Biochemist: The target is methylated-DNA--protein-cysteine methyltransferase from Kosmotoga.

Target sequence: MATELGVVTTEIGAILLHADYGMLSRIELVFDSKLAPKSLPPFTTQIQEYLEGCRKTFDFPLYLPYAGFKKKVLLYVKEIPFGRVVTYGEVAKAAGSPGAARAVGQIMKRNPLPIVIPCHRVVSARGIGGFSAGLEWKRFLLELEGVSFDAI

Starting minibinder sequence: MTAVERYREKMAAVRETVPQDDLFEAMLDVFDEYVAYPESPEPLFTEEESHEVLLAYNDAPPDEDPNDAFDAAKEAILDAR

Predicted structure:
């Protein structure tokens, strides 16, 4: 069994990094503050550097076994720069389906690699939008990147 | 078994077994295997048709399950051939 776990702690919870055969395959964002850090380089090293503001991009291998529209969405979102945001509609257009913002929203809801595929940078035209791990995590990540929303 | 028959069998299995909250993404995974992207081995839909189907999902009326609109659009394309 080649599944491995890394854990990076933050002030609001933990980031769980799951790697299969040396490829990052799943990230979980949780509010559990009792988890101990667990090293899994290069994944935990780069996530820690990102949290410290020293890293803006990731270069480790990712497991993304998707095709078609979902792949186009995930790859476009992966390239949204640190500190920038785009709307769900902009993602839909970039992925070749202008107007399909609802479909993009569903894909972001099930993003297997939050942070590394930065779905927190995808927002609604009216505000911060949703986030599968909860808005506290989305706000935390956006504030880390210097993006402020008037969120309640 | 034809590509259409394989597609329909996979889609029916997804609709029968996958919970509603996860259904669109599971259906999209199956659907994308059959869209004419460079990596697809069994294309049944063009990229333009894929866009039309995604809009049917997006534009589904409030009183309709958008997953039903998604399926209906795909079947209309296949039936028109």
């Amino acid at each position: 069994m080649a599944t491995e776990l890394g854990v990076v702690t933050t002030e609001i919870g933990a980031i769980l990094l799951h790697a299969d055969y040396g490829m990052l395959s799943r990230i979980e964002l949780v509010f559990d503050s009792k988890l101990a850090p667990k090293s899994l380089p290069p994944f935990t090293t780069q996530i820690q550097e990102y949290l410290e503001g020293c890293r803006k991009t990731f270069d480790f291998p990712l497991y993304l076994p998707y095709a078609g529209f979902k792949k186009k969405v995930l790859l476009y979102v992966k390239e949204i720069p640190f500190g920038r945001v785009v709307t769900y509609g902009e993602v839909a257009k970039a992925a070749g389906s202008p107007g399909a913002a609802r479909a993009v929203g569903q894909i972001m809801k099930r993003n297997p690699l939050p942070i590394v595929i930065p779905c927190h940078r995808v927002v609604s035209a009216r505000g911060i939008g949703g986030f599968s791990a909860g808005l506290e995590w989305k706000r935390f990540l956006l504030e880390l990147e210097g993006v402020s929303f008037d969120a309640i | 078994m034809t590509a259409v028959e394989r597609y329909r069998e996979k889609m029916a299995a997804v609709r029968e077994t996958v919970p509603q909250d996860d259904l669109f993404e599971a259906m999209l995974d199956v659907f994308d295997e059959y869209v004419a992207y460079p990596e697809s081995p069994e294309p049944l839909f063009t990229e333009e048709e894929s866009h039309e189907v995604l809009l049917a999902y997006n534009d589904a009326p409030p009183d309709e399950d958008p997953n039903d609109a998604f399926d209906a659009a795909k079947e209309a394309i296949l039936d028109a051939r």

Structural biologist: Every structure and outcome here is a computed view of the interface, not a lab measurement.

Biochemist: In the model, does the binder change D29Y tighten or loosen the complex?

Structural biologist: Neither; predicted binding is about the same. In binder helix 2, D29 forms a salt bridge with target K70. Tyrosine instead rests against target Y66 and hydrogen-bonds to the backbone of P65, apparently an even trade. The starting sequence remains the working design.

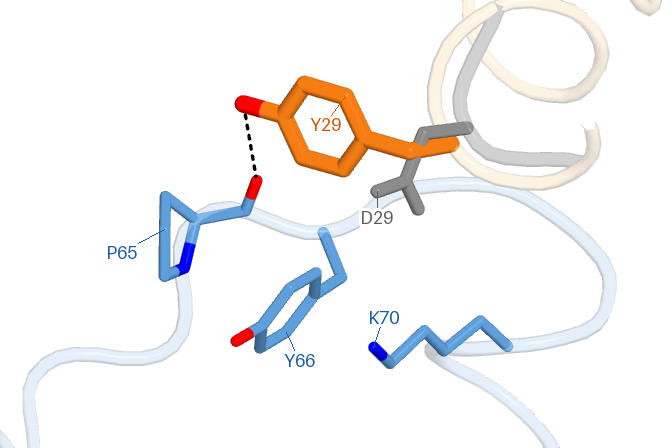
D29Y beside target P65, Y66 and K70, with the old side chain gray, the new one orange and target residues blue. Dashes in these pictures mark polar contacts in a single prediction; the text follows the consensus of the predictions, so the two can differ.

Biochemist: Should the design with F24L, E25W and D32N bind worse than the working design?

Structural biologist: No, it is predicted to bind about as well. Along helix 2, L24 still meets target A103 and Q106. W25 gives up a salt bridge to target K70 but spreads across Y66, K70, I107, R110 and P112, which may compensate. N32 hydrogen-bonds to the target backbone at A67 rather than F69 and K70. None is kept.

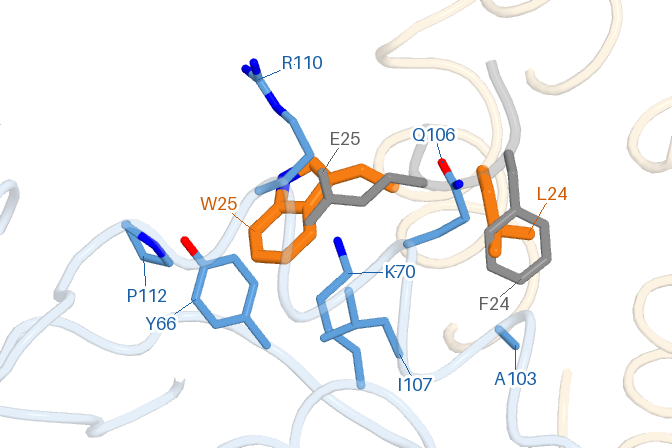
E25W and F24L near target Y66, K70, A103, Q106 and R110.

Biochemist: Do S50E and N58Q reduce the predicted affinity?

Structural biologist: No, it seems to increase. In helix 3, S50 has no steady partner, whereas the longer glutamate reaches the backbone of target F69. Q58 keeps the asparagine's hydrogen bonds to the target backbone at A101 and R102, and lies against G99 instead of bonding to it. Either change could be responsible, and both enter the working design.

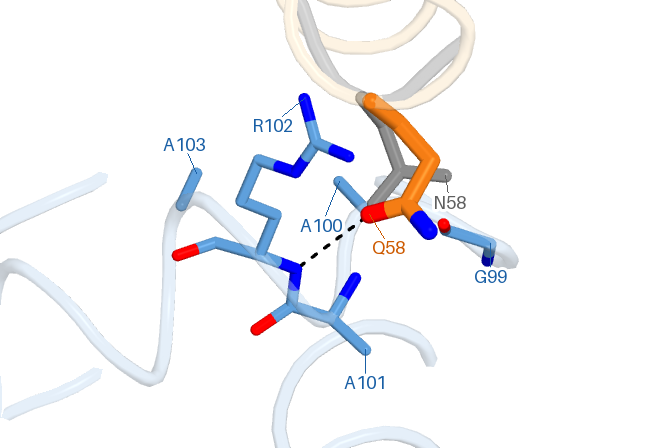
N58Q beside target residues G99 to A103.

Biochemist: Claim: the design with H51S, Q58D and P61K matches the working design in modelled binding. True or false?

Structural biologist: False; it is predicted to bind far worse, with no reliable placement on the target. In the working design, H51 engages target S97 and P98, Q58 bonds to the target backbone, and loop residue P61 has no steady contact. Shorter side chains at 51 and 58 may fail to reach.

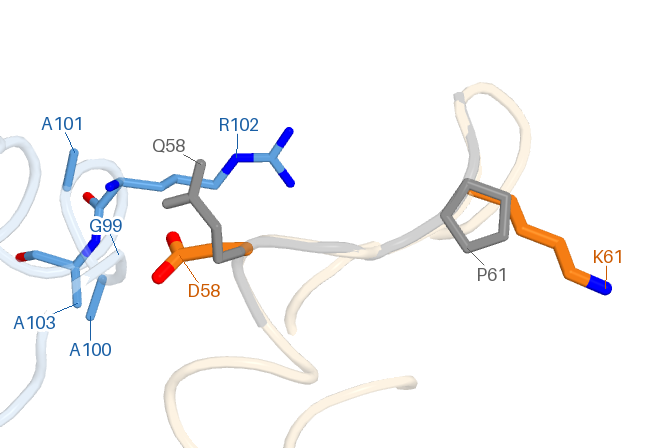
Q58D and P61K overlaid on the earlier design's pose, with target G99 to A103.

Biochemist: With E50M and L54F, does the modelled binder become less sticky?

Structural biologist: Yes, it is predicted to be much less sticky. Methionine loses the glutamate's hydrogen bond to the backbone of target F69 and only grazes that residue. Nearby in helix 3, F54 keeps the leucine's contact with target F69 and adds A100 and A103, while binder Q58 loses its packing against target G99. The missing bond or the extra bulk could be the cause.

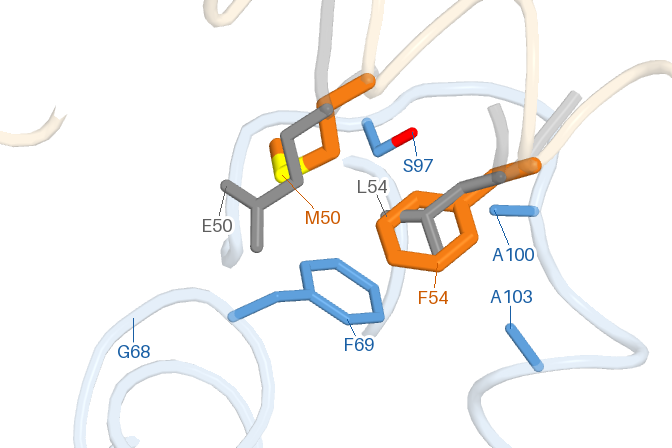
L54F and E50M near target F69, A100 and A103.

Biochemist: Tell me if D21E, F24L and L54Q compromise predicted binding.

Structural biologist: Yes, severely, and the model finds no convincing arrangement. In the working design, the backbone of D21 bonds to target R110, F24 meets target A103 and Q106, and L54 leans on target F69. Since F24L appears in an earlier tolerated design, I suspect the polar glutamine beside that aromatic ring, though D21E may contribute.

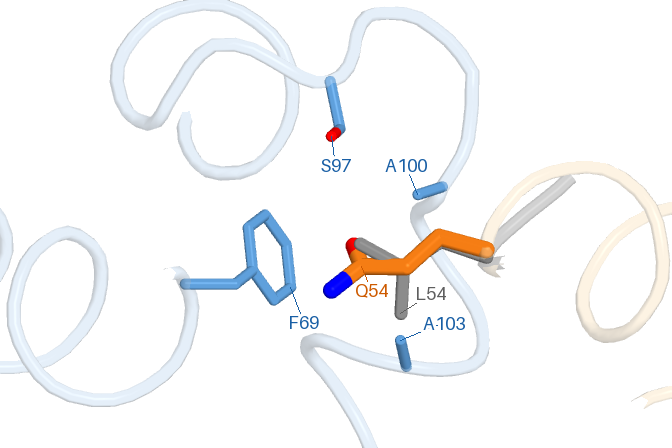
L54Q overlaid on the earlier design's pose, near target F69, S97, A100 and A103.

Biochemist: Do E47Q, E50G and Y57I tighten or loosen the modelled complex?

Structural biologist: They loosen it greatly in the prediction. Each removes something from helix 3: Q47 loses the salt bridge to target K72, G50 the bond to target F69, and I57 the ring's packing against target R102, A103 and Q106. New hydrogen bonds from binder D32 and E39 to the target backbone apparently cannot compensate.

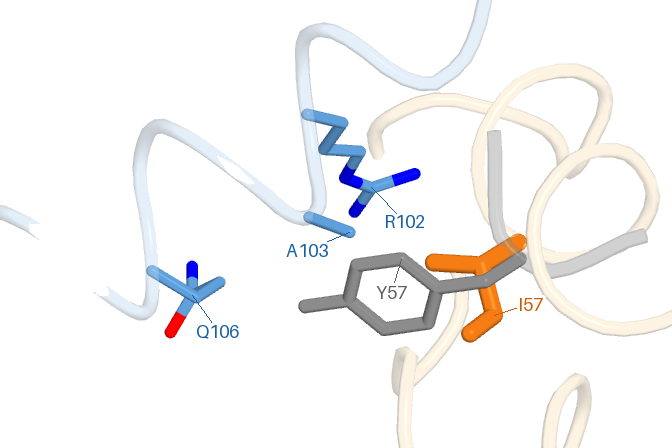
Y57I beside target R102, A103 and Q106.

Biochemist: Should we expect E47Q with Q58I to bind worse than the working design?

Structural biologist: Yes, far worse by prediction, with too uncertain a structure to read new contacts. Glutamine lacks the charge that pairs E47 with target K72, and isoleucine's side chain cannot hydrogen-bond to the target backbone at A101 and R102. Either loss may matter.

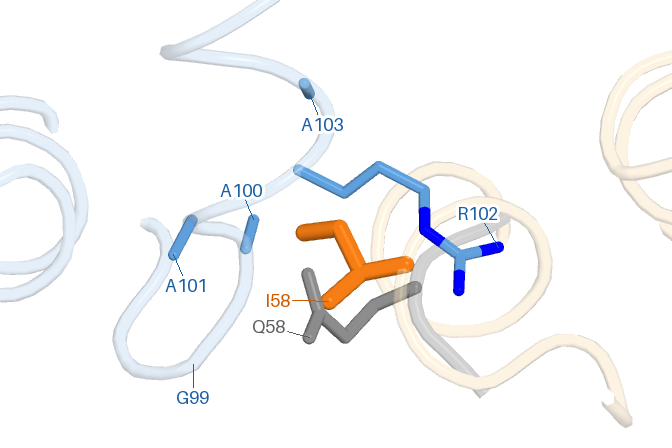
Q58I overlaid on the earlier design's pose, beside target G99 to A103.

Biochemist: Do E25Q, D32E and Y57A reduce the computed affinity?

Structural biologist: Yes, it seems to fall sharply. Q25 swaps the salt bridge with target K70 for hydrogen bonds to K70 and the Q106 backbone, and E32 still bonds to target F69. A57 keeps its backbone bond to target R102 but loses the ring's packing, and binder H51 loses its bond to target S97. The missing ring is a plausible cause, though it is not isolated.

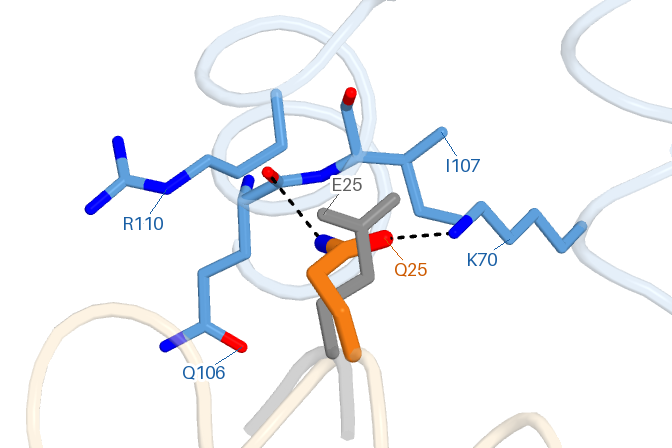
E25Q near target K70, Q106, I107 and R110.

Biochemist: True or false: with D22Y and D32Q, predicted binding roughly equals the working design's?

Structural biologist: True, the two are modelled as about equal. In helix 2, Y22 touches target R110 without the former salt bridge, and Q32 touches target G68 without the bond to the F69 backbone. Neither polar contact seems essential. The changes are not kept.

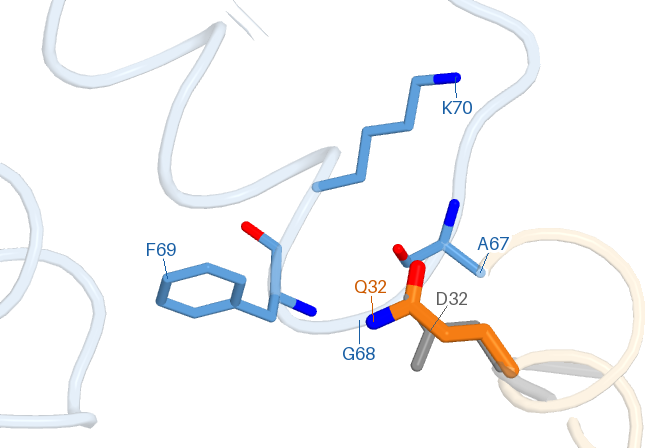
D32Q beside target A67, G68, F69 and K70.

Biochemist: With L28K, E47R and L55I, is the binder expected to be less sticky?

Structural biologist: Yes, much less, and the model cannot place it with confidence. In the working design, L28 rests on target I107, E47 pairs with target K72, and L55 covers target G99. Lysine would bring charge to a hydrophobic contact and arginine could repel target K72, but their effects cannot be separated from that of L55I.

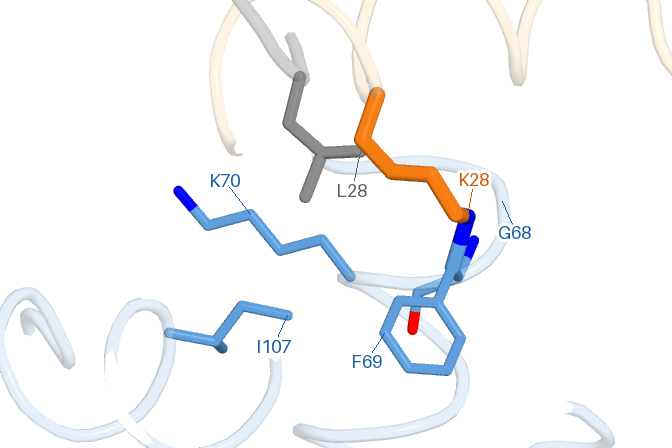
L28K near target G68, F69, K70 and I107.

Biochemist: Tell me if Y37F, E47T and Y57D compromise binding in the model.

Structural biologist: Yes, predicted binding is badly compromised, and no dependable complex emerges. Loop residue Y37 touches target G68, which phenylalanine could plausibly do too. Likelier costs are losing the charge facing target K72 and the ring lying against target R102, A103 and Q106.

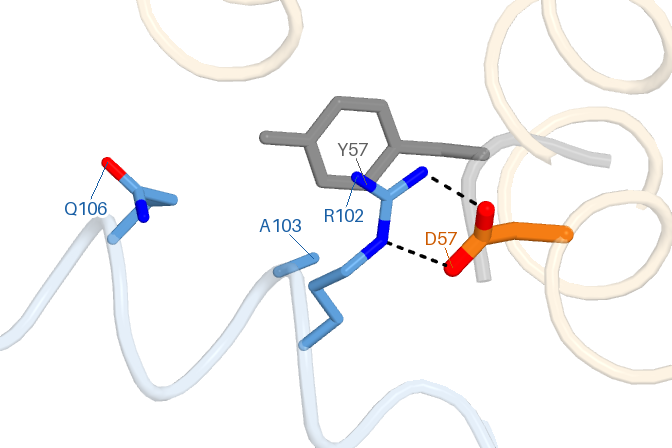
Y57D overlaid on the earlier design's pose, beside target R102, A103 and Q106.

Biochemist: Does E25D tighten or loosen the modelled complex?

Structural biologist: It tightens the predicted complex. Aspartate keeps the salt bridge to target K70 and the contact with R110, while binder L28 now packs against target K70. The shorter side chain may let helix 2 settle more snugly. E25D joins S50E and N58Q in the working design.

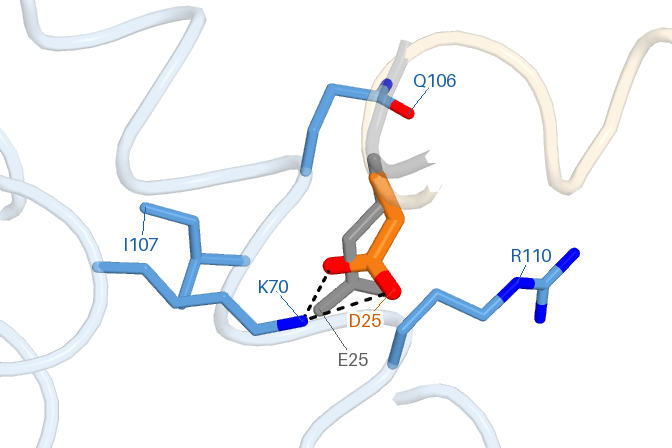
E25D near target K70, Q106, I107 and R110.

Biochemist: Should the design with N67S and D71H bind worse than that one?

Structural biologist: No, the prediction is about the same. Both positions lie in helix 4 and make no lasting target contact before or after, which probably explains it. Neither change is kept.

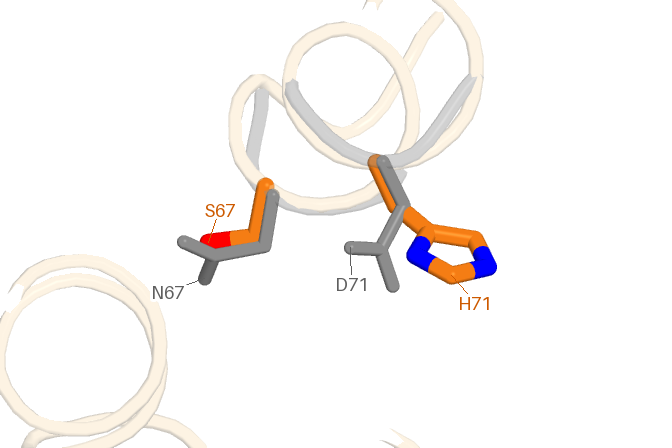
N67S and D71H, with no target residue close enough to draw.

Biochemist: Do Y37N and P62D reduce the predicted affinity?

Structural biologist: No, it seems steady. Both sit in binder loops. N37 gives up the tyrosine's contacts with target G68 and K72, and position 62 has no steady partner either way. The working design stands.

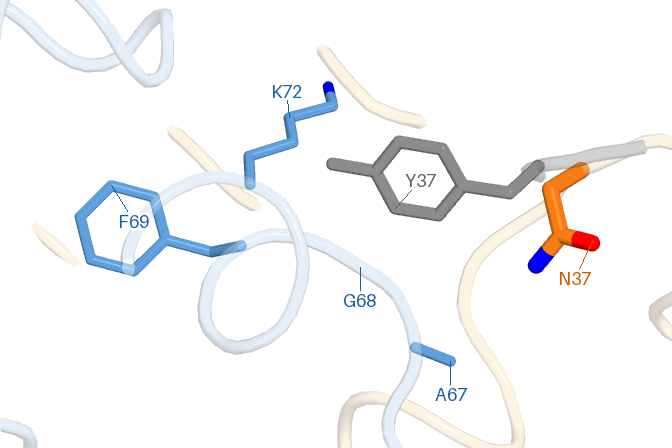
Y37N near target A67, G68, F69 and K72.

Biochemist: Claim: Y37N alone leaves modelled binding about equal to the working design's. True or false?

Structural biologist: True, about equal in the prediction. The same contacts with target G68 and K72 disappear, so this ring seems dispensable even without P62D. The change is not carried forward.

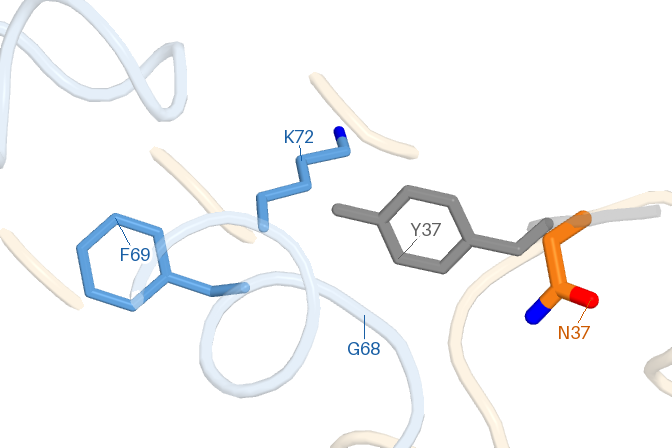
Y37N near target G68, F69 and K72.

Biochemist: With D25N, E33L and A80S, does the modelled binder become less sticky?

Structural biologist: No, it is predicted to be stickier. N25 replaces the salt bridge to target K70 with hydrogen bonds from its side chain and backbone, also bonds to the backbone of target Q106, and stays against R110. Positions 33 in helix 2 and 80 in helix 4 have no steady target contact before or after. The new bonds are a reasonable explanation, but D25N is not isolated. All three changes are kept.

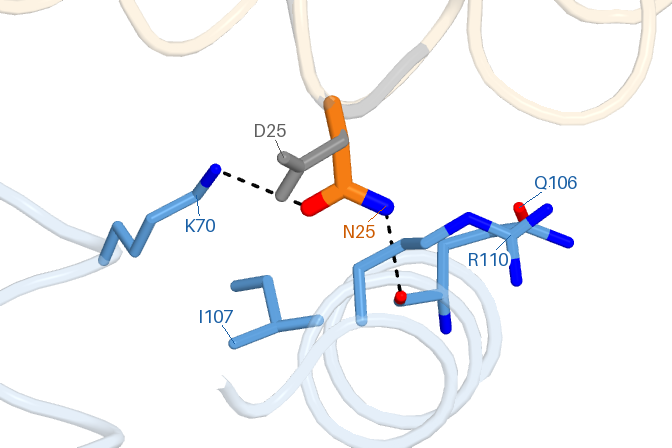
D25N near target K70, Q106, I107 and R110.

Biochemist: Which design is best overall?

Structural biologist: The one carrying D25N, E33L, S50E, N58Q and A80S. It is predicted to bind far better than the start, with a confidently modelled interface.

Its sequence: MTAVERYREKMAAVRETVPQDDLFNAMLDVFDLYVAYPESPEPLFTEEEEHEVLLAYQDAPPDEDPNDAFDAAKEAILDSR

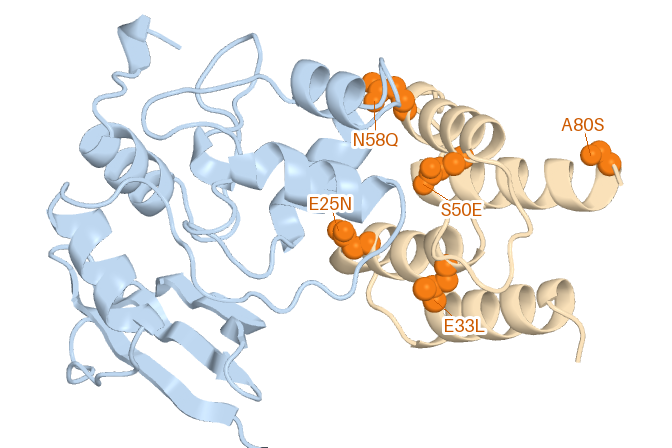
The whole final complex, with the target pale blue, the binder pale orange and side chains that differ from the start as orange spheres.

Biochemist: What does this target want from a binder?

Structural biologist: The predictions favor two helices that combine packing with hydrogen bonds to the target's backbone. On binder helix 3, they favor an acid at 47 for target K72, glutamate at 50 and leucine at 54 for target F69, tyrosine at 57 against target R102, A103 and Q106, and glutamine at 58 for the target backbone at A101 and R102. On helix 2, they favor a short polar side chain at 25 facing target K70, and leucine at 28 against target I107.

Binder positions 22, 29, 32 and 37 look more forgiving. The predictions argue against removing the acid at 47 or the ring at 57, putting nonpolar residues at 50 or 58, or replacing L28, H51 or L54. Those warnings come from combined changes, so each position's share remains an inference.